# Mutating a nanobody against a DUF2536 family protein

Our target is a DUF2536 family protein from Bacillales.

Target sequence: MDFILDKIETKIEFFEAWDLAALERLIDEAVNRNKALMLDVHSIGHQSVFHPLRGGMLYTAAVHFKLKSV

Starting nanobody: QVQLQESGGGLVQAGGSLRLSCTASGRTFSAYSMGWFRQAPGKDREFVAAIDYSDGSTDNAGSVKGRFTISRDNAKNTVYLQMNSLKPEDTAVYYCAALPGYYSRDEDRYLYWGQGTQVTVSS

Predicted structure:
Amino acid sequence: MDFILDKIETKIEFFEAWDLAALERLIDEAVNRNKALMLDVHSIGHQSVFHPLRGGMLYTAAVHFKLKSV
Amino acid sequence: QVQLQESGGGLVQAGGSLRLSCTASGRTFSAYSMGWFRQAPGKDREFVAAIDYSDGSTDNAGSVKGRFTISRDNAKNTVYLQMNSLKPEDTAVYYCAALPGYYSRDEDRYLYWGQGTQVTVSS
Repeated sequence: MDFILDKIETKIEFFEAWDLAALERLIDEAVNRNKALMLDVHSIGHQSVFHPLRGGMLYTAAVHFKLKSV
Repeated sequence: QVQLQESGGGLVQAGGSLRLSCTASGRTFSAYSMGWFRQAPGKDREFVAAIDYSDGSTDNAGSVKGRFTISRDNAKNTVYLQMNSLKPEDTAVYYCAALPGYYSRDEDRYLYWGQGTQVTVSS
């Protein structure tokens, strides 16, 4: 008996914040939310970028989630 | 990423009170400082009040100090503006805004904005 599952095997989420504590809260919530989808963190990319139009240092992250493996 | 919806605006007599609400959806609310801004016809949008995400500290514009109180309920993803002792000069469209990080009076730091709610104070 087959069932069709809309399975997410990999995804990348992007985050931005004006300080690292806020960025950490965003990533932490995403990690917790993705646990329900059986997705673990595979990798995290981080950069600090000056945002000329908004006049501040923007902290960004790209978090790669992958389906949990045995 | 964050959608904001204001409510609670309307017509009120001078000296009266209103409470505005702004509900956030999308990303986690607790990572955002929240602000209220307002724009009267023919004027620039101005800062009204903010509440910081990290410790709940508040800041109010001088023109509303002692009359308006910002607060938040992270469990409901909602920020409030309690407006007391309303004056005709408080008439404006009030906007809720969200900033991922420490609060600011500078509207350019706020990344997400509601569509606004009208507050009209009659004499």

Every structure and outcome here comes from a computed prediction of the interface rather than a measurement.

## A31->V and Y102->W

So here's the deal with the A31->V, Y102->W mutant: it is predicted to bind worse than the start. The binder's A31, in CDR1, rests on target L26, while its Y102, in CDR3, lies against target D19 and makes a backbone hydrogen bond to it. Both side chains grow, and the mutant has no reliable placement. Crowding is one possible reason.

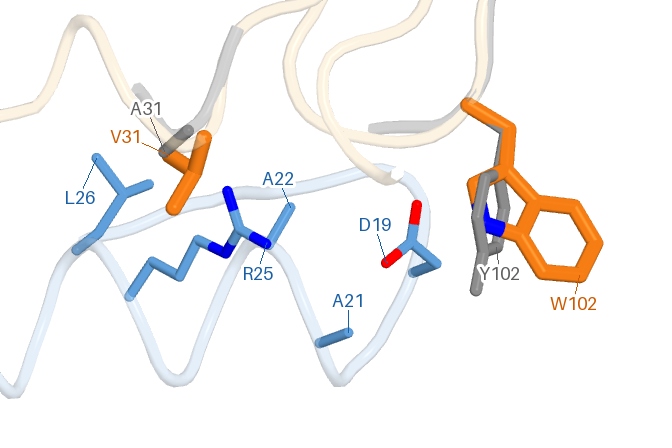
A31->V and Y102->W are laid onto the earlier pose, with old side chains gray, new ones orange, and target residues including D19 and L26 blue. Each close-up shows one of several predicted models, with close polar atoms joined by dashes; a bond that most other predictions lack is treated as absent in the text.

## T28->Y and S54->Q

T28->Y and S54->Q may leave the binder about as potent, the prediction says. Binder T28 touches target L26 and E29. Tyrosine keeps both, reaches target F15 and A30, and hydrogen bonds to target E13 and R33. In CDR2, either residue at 54 only grazes the target. Extra contacts don't guarantee a gain, and we stay with the start.

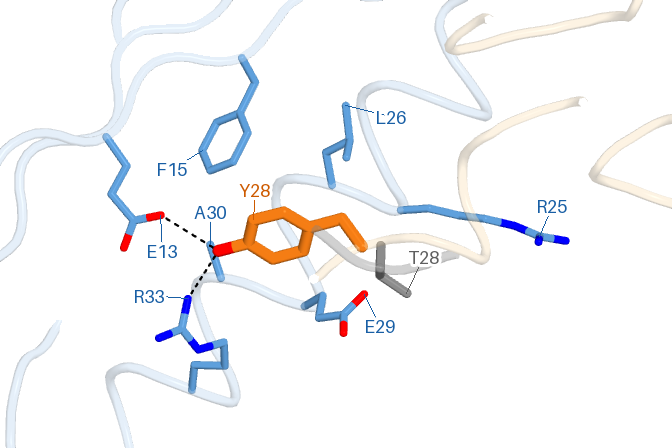
T28->Y is shown with target E13, F15, L26, E29 and R33.

## P100->Q and L111->N

When P100->Q and L111->N are modeled, the complex is greatly destabilized. In CDR3, P100 sits against target A17 and W18, pairing backbone to backbone with the latter, and the binder's L111 leans on target E16 and R54. The mutant cannot be placed with confidence, perhaps because two polar amides replace a rigid ring and a hydrophobic side chain.

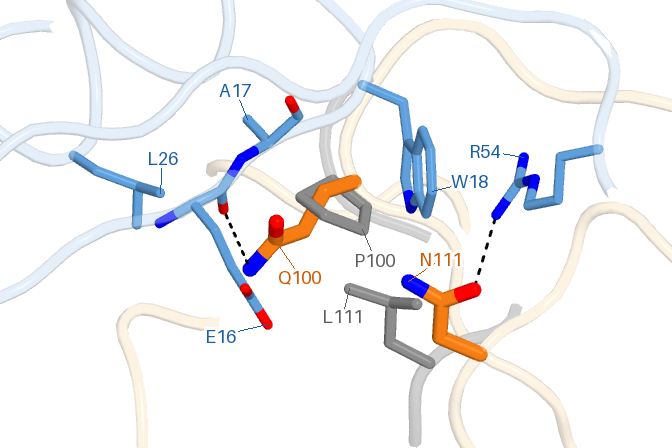
P100->Q and L111->N appear with target E16, A17, W18 and R54.

## A31->L and Y102->F

Following A31->L and Y102->F, the predicted complex is far less stable, with no dependable pose. Phenylalanine removes only a hydroxyl from the ring beside target D19, whereas leucine adds bulk at target L26. That suggests a tight fit at binder position 31, though the pair can't establish it.

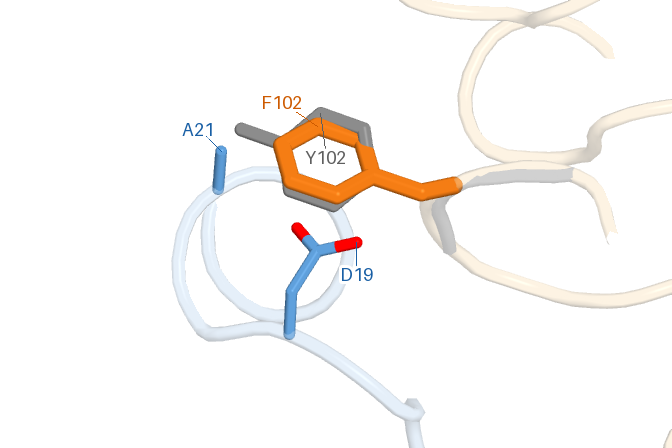
Y102->F is overlaid on the earlier pose beside target D19 and A21.

## G101->P and Y102->E

Here's the deal with G101->P and Y102->E: predicted binding is far worse, and the pose is uncertain. Binder G101 only brushes target W18, D19 and A22, but glycine allows backbone shapes that proline forbids. Glutamate, meanwhile, could bring a repelling negative charge up to target D19.

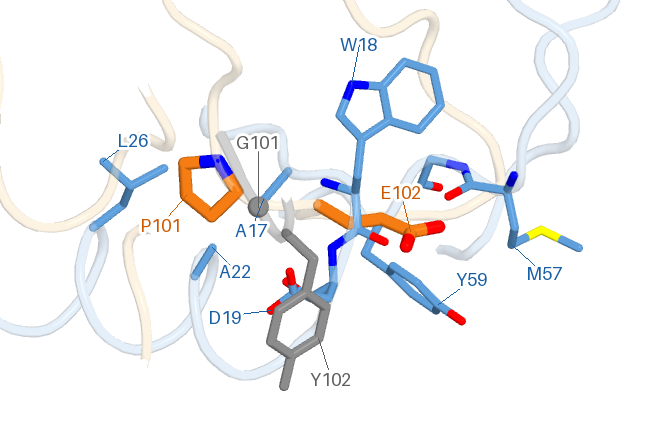
G101->P and Y102->E are laid onto the earlier pose near target W18, D19 and A22.

## R27->L, T28->Y and S54->Q

R27->L, T28->Y and S54->Q are predicted to make the binder more potent, giving us a new best design so far. Binder R27 loses its contact with target F15 and its hydrogen bond to the backbone of target F14, and leucine finds no lasting partner. Binder Y28 now lies on R25 and E29 of the target helix, while position 54 stays marginal.

We've seen the other two mutations make little difference as a pair, so R27->L tips the balance in this setting. Perhaps removing the arginine lets CDR1 settle better along the helix.

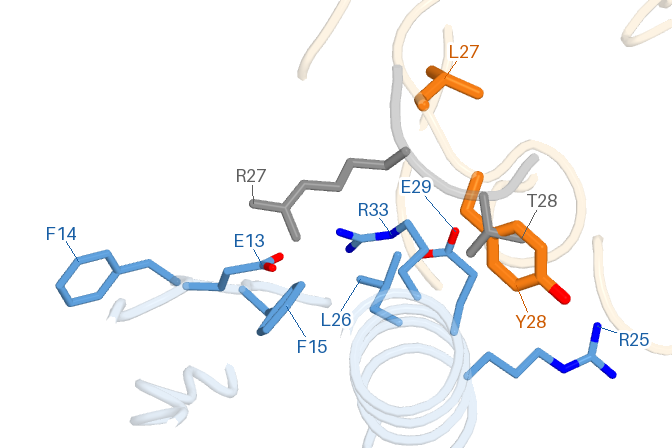
R27->L and T28->Y are shown with target F14, F15, R25 and E29.

## D108->L and Y112->K

When we model D108->L and Y112->K, both in CDR3, the complex is stabilized, and we keep both. Binder residue 108 hydrogen bonds to target R54 through its backbone before and after, and neither residue at 112 has a lasting target contact. The contacts don't explain this gain.

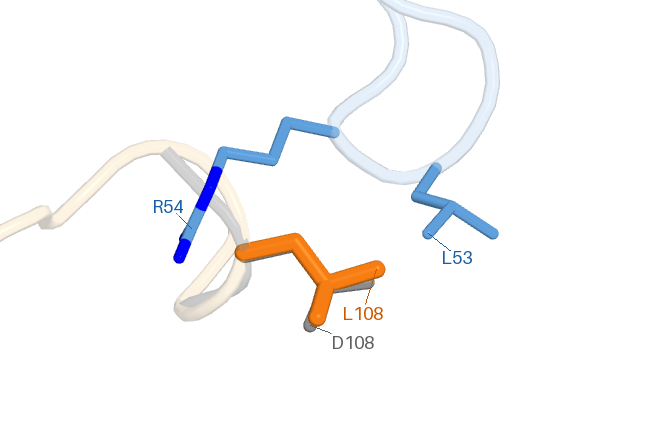
D108->L appears beside target L53 and R54.

## Q54->S and L99->T

Following Q54->S and L99->T, the computed complex is more stable, and this becomes the best design so far. The first mutation restores the original serine at the fringe, near target R25. In CDR3, L99 lies against target W18, and threonine keeps that contact while adding a hydrogen bond. Nearby, binder P100 shifts its packing from target W18 to E16, binder Y110 gains a backbone hydrogen bond to target R54, and binder Y28 picks up target L26. Threonine's hydroxyl is a plausible cause, although it isn't tested alone.

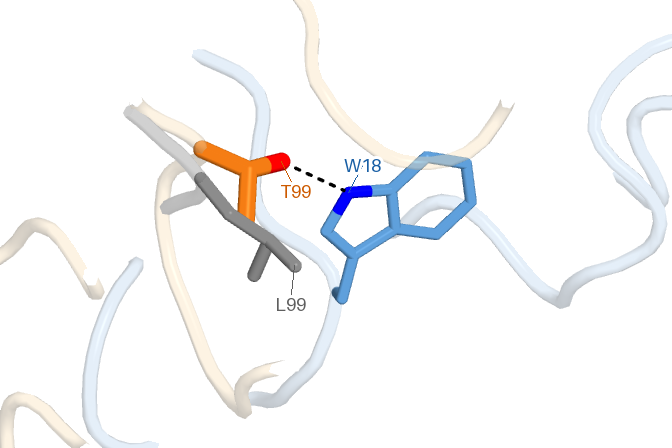
L99->T is shown with target W18.

## Y53->A and L108->D

With Y53->A and L108->D, the deal is much weaker predicted binding and no trustworthy pose. In CDR2, Y53 lies across target D19, A22 and R25, hydrogen bonding to the aspartate and to the alanine's backbone. A methyl group can't span that site. Since the starting binder docks with D108, losing the tyrosine is the likelier problem.

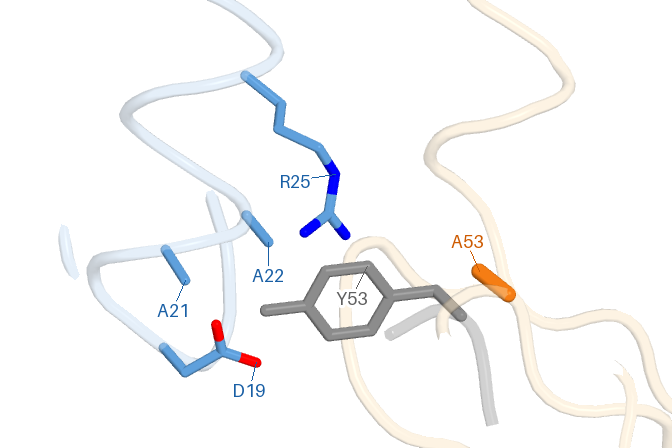
Y53->A appears with target D19, A22 and R25.

## A31->M and L108->E

A31->M and L108->E are expected to render the binder far less potent than the best design so far. No clear docking emerges. Methionine may be too long for alanine's spot on target L26. Glutamate could in principle keep the backbone bond to target R54, but we can't separate the two effects.

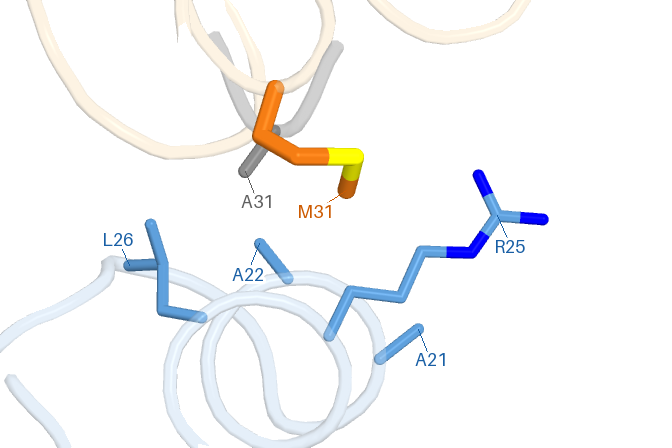
A31->M is shown near target A22, R25 and L26.

## Y53->F, P100->L and R109->K

When Y53->F, P100->L and R109->K are modeled, the complex is severely destabilized and its arrangement becomes uncertain. The binder's R109 bridges two parts of the target, lying on W18 with a backbone hydrogen bond to it, and bonding to the backbone of target R54 and G55. Lysine keeps the charge but lacks arginine's flat, branched tip. The binder also loses the Y53 hydroxyl and the P100 ring, so any of the three could be responsible.

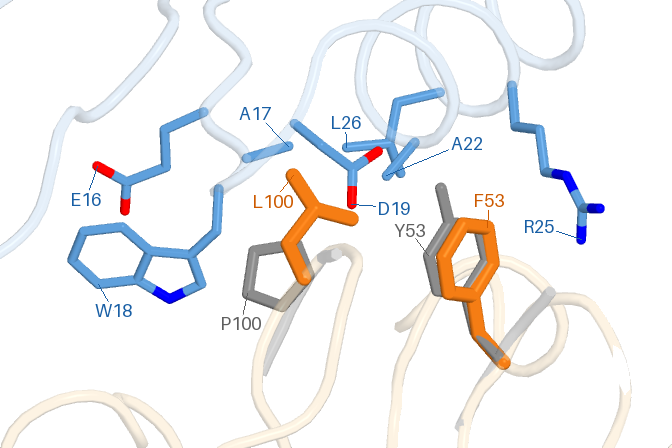
Y53->F and P100->L are overlaid on the earlier pose with target E16, W18, D19 and A22.

## Y32->S, Y102->R and R109->D

Following Y32->S, Y102->R and R109->D, the modeled complex is much less stable, without a convincing pose. Binder Y32 only skims target L26 by now, but the binder's Y102 and R109 both contact target W18. Arginine at 102 might look like a partner for target D19, yet any such benefit seems outweighed, possibly because a short aspartate at 109 can't bridge to the target's R54 and G55.

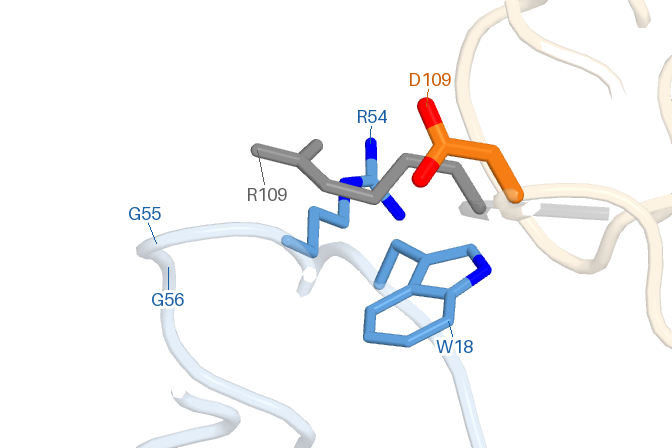
R109->D appears with target W18, R54 and G55.

## P100->W, L108->Y and R109->F

So here's the deal with P100->W, L108->Y and R109->F: the mutant is predicted to bind far worse, and where it sits is unclear. Tryptophan may disrupt proline's close approach to the target strand at E16 and A17. Phenylalanine could lie on target W18, but its ring can't replace arginine's hydrogen bonds.

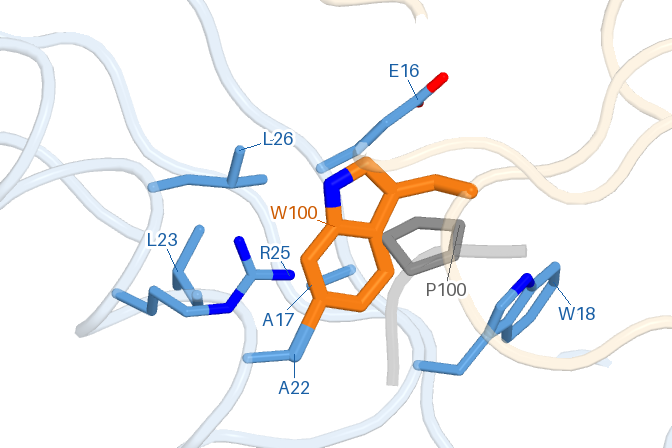
P100->W is shown with target E16, A17 and W18.

## Y28->T, A31->T and L108->R

Y28->T, A31->T and L108->R may make the binder far less potent, going by the prediction. This mutant still docks. Binder T28 keeps target L26 and E29 but loses R25, while binder T31 spreads over target A22, R25 and L26. The binder's S30 loses its backbone hydrogen bond to target R25, which hints that CDR1 is displaced. Binder R108 keeps its backbone bond to target R54, though the like charges may carry a cost.

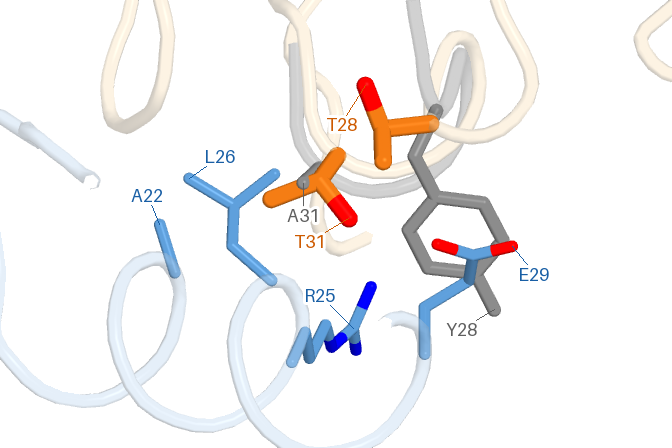
Y28->T and A31->T appear with target A22, R25, L26 and E29.

## Y28->P and G101->S

When we model Y28->P and G101->S, the complex is strongly destabilized, and no reliable pose remains. Proline removes the aromatic ring covering target R25, L26 and E29, and constrains CDR1. Serine adds a side chain where CDR3 passes target W18 and D19. Either could distort its loop.

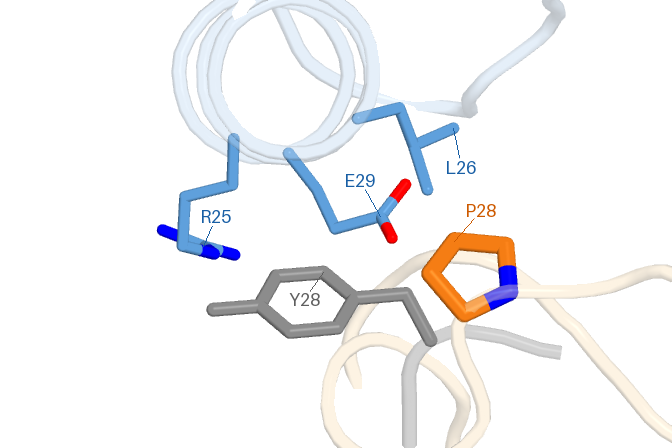
Y28->P is shown beside target R25, L26 and E29.

## A31->Q and Y102->G

Following A31->Q and Y102->G, the predicted complex is less stable. Glutamine keeps target L26 and adds hydrogen bonds to target R25 and E29. But binder S30 loses its bond to target R25, and binder Y28 moves from target R25 and L26 toward E13, F15 and A30. Glycine at 102 lets go of target W18 and D19. The new bonds apparently don't repay those losses.

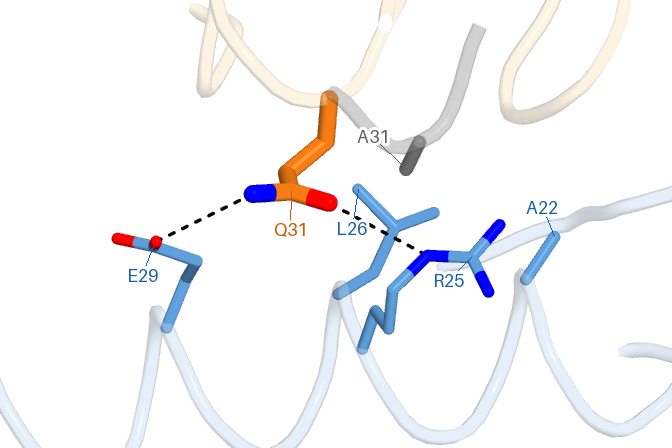
A31->Q appears with target R25, L26 and E29.

## Y28->N, P100->T and R109->K

For Y28->N, P100->T and R109->K, the deal is far poorer predicted binding, with no settled placement. Asparagine offers the target helix less surface than tyrosine, threonine may loosen the backbone paired with target W18, and lysine has fewer ways to bond to target R54 and G55. We can't apportion the loss among them.

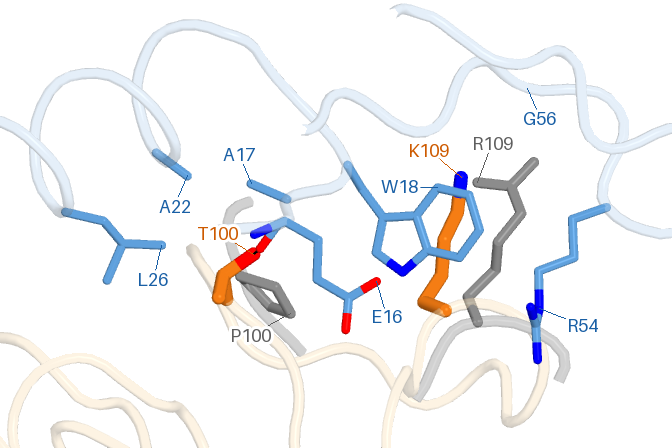
P100->T and R109->K are shown with target E16, A17, W18 and R54.

## R27->L, T28->Y, L99->T, D108->L and Y112->K together

The best design overall carries these five mutations. It is predicted to bind far better than the start, and its interface is modeled with confidence.

Final sequence: QVQLQESGGGLVQAGGSLRLSCTASGLYFSAYSMGWFRQAPGKDREFVAAIDYSDGSTDNAGSVKGRFTISRDNAKNTVYLQMNSLKPEDTAVYYCAATPGYYSRDELRYLKWGQGTQVTVSS

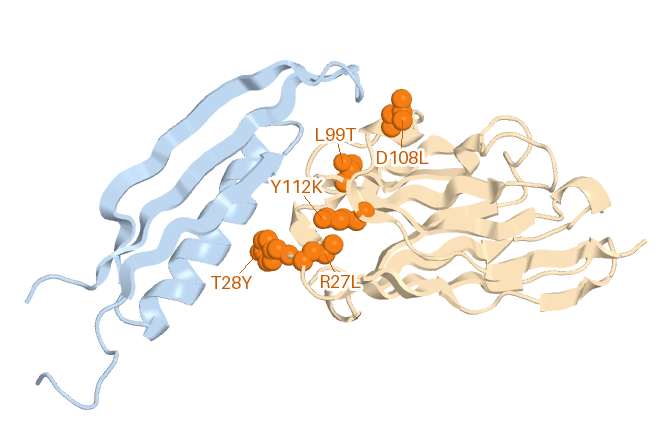
The whole final complex shows the target in pale blue, the binder in pale orange, and side chains that differ from the start as orange spheres.

So what does this target want? Around its W18 and D19, the predictions favor a CDR3 with a small hydrogen bonding T99, a rigid P100, a flexible G101 and a tyrosine at 102. They favor an arginine at binder position 109 to link target W18 with R54 and G55. The backbones of binder L108 and Y110 also hold target R54, and the binder's hydrophobic L111 rests against it.

Along the target helix, the predictions favor tyrosines at binder positions 28 and 53, a small alanine at 31, and an intact backbone bond from binder S30 to target R25. Next to binder Y28, they prefer leucine to arginine at 27, even without a target contact.

They argue against enlarging binder A31, replacing the binder's Y53, P100, G101, Y102 or R109, and adding hydrogen bonds at the expense of existing ones. Those mutations all come in combinations, so treat each warning as an inference.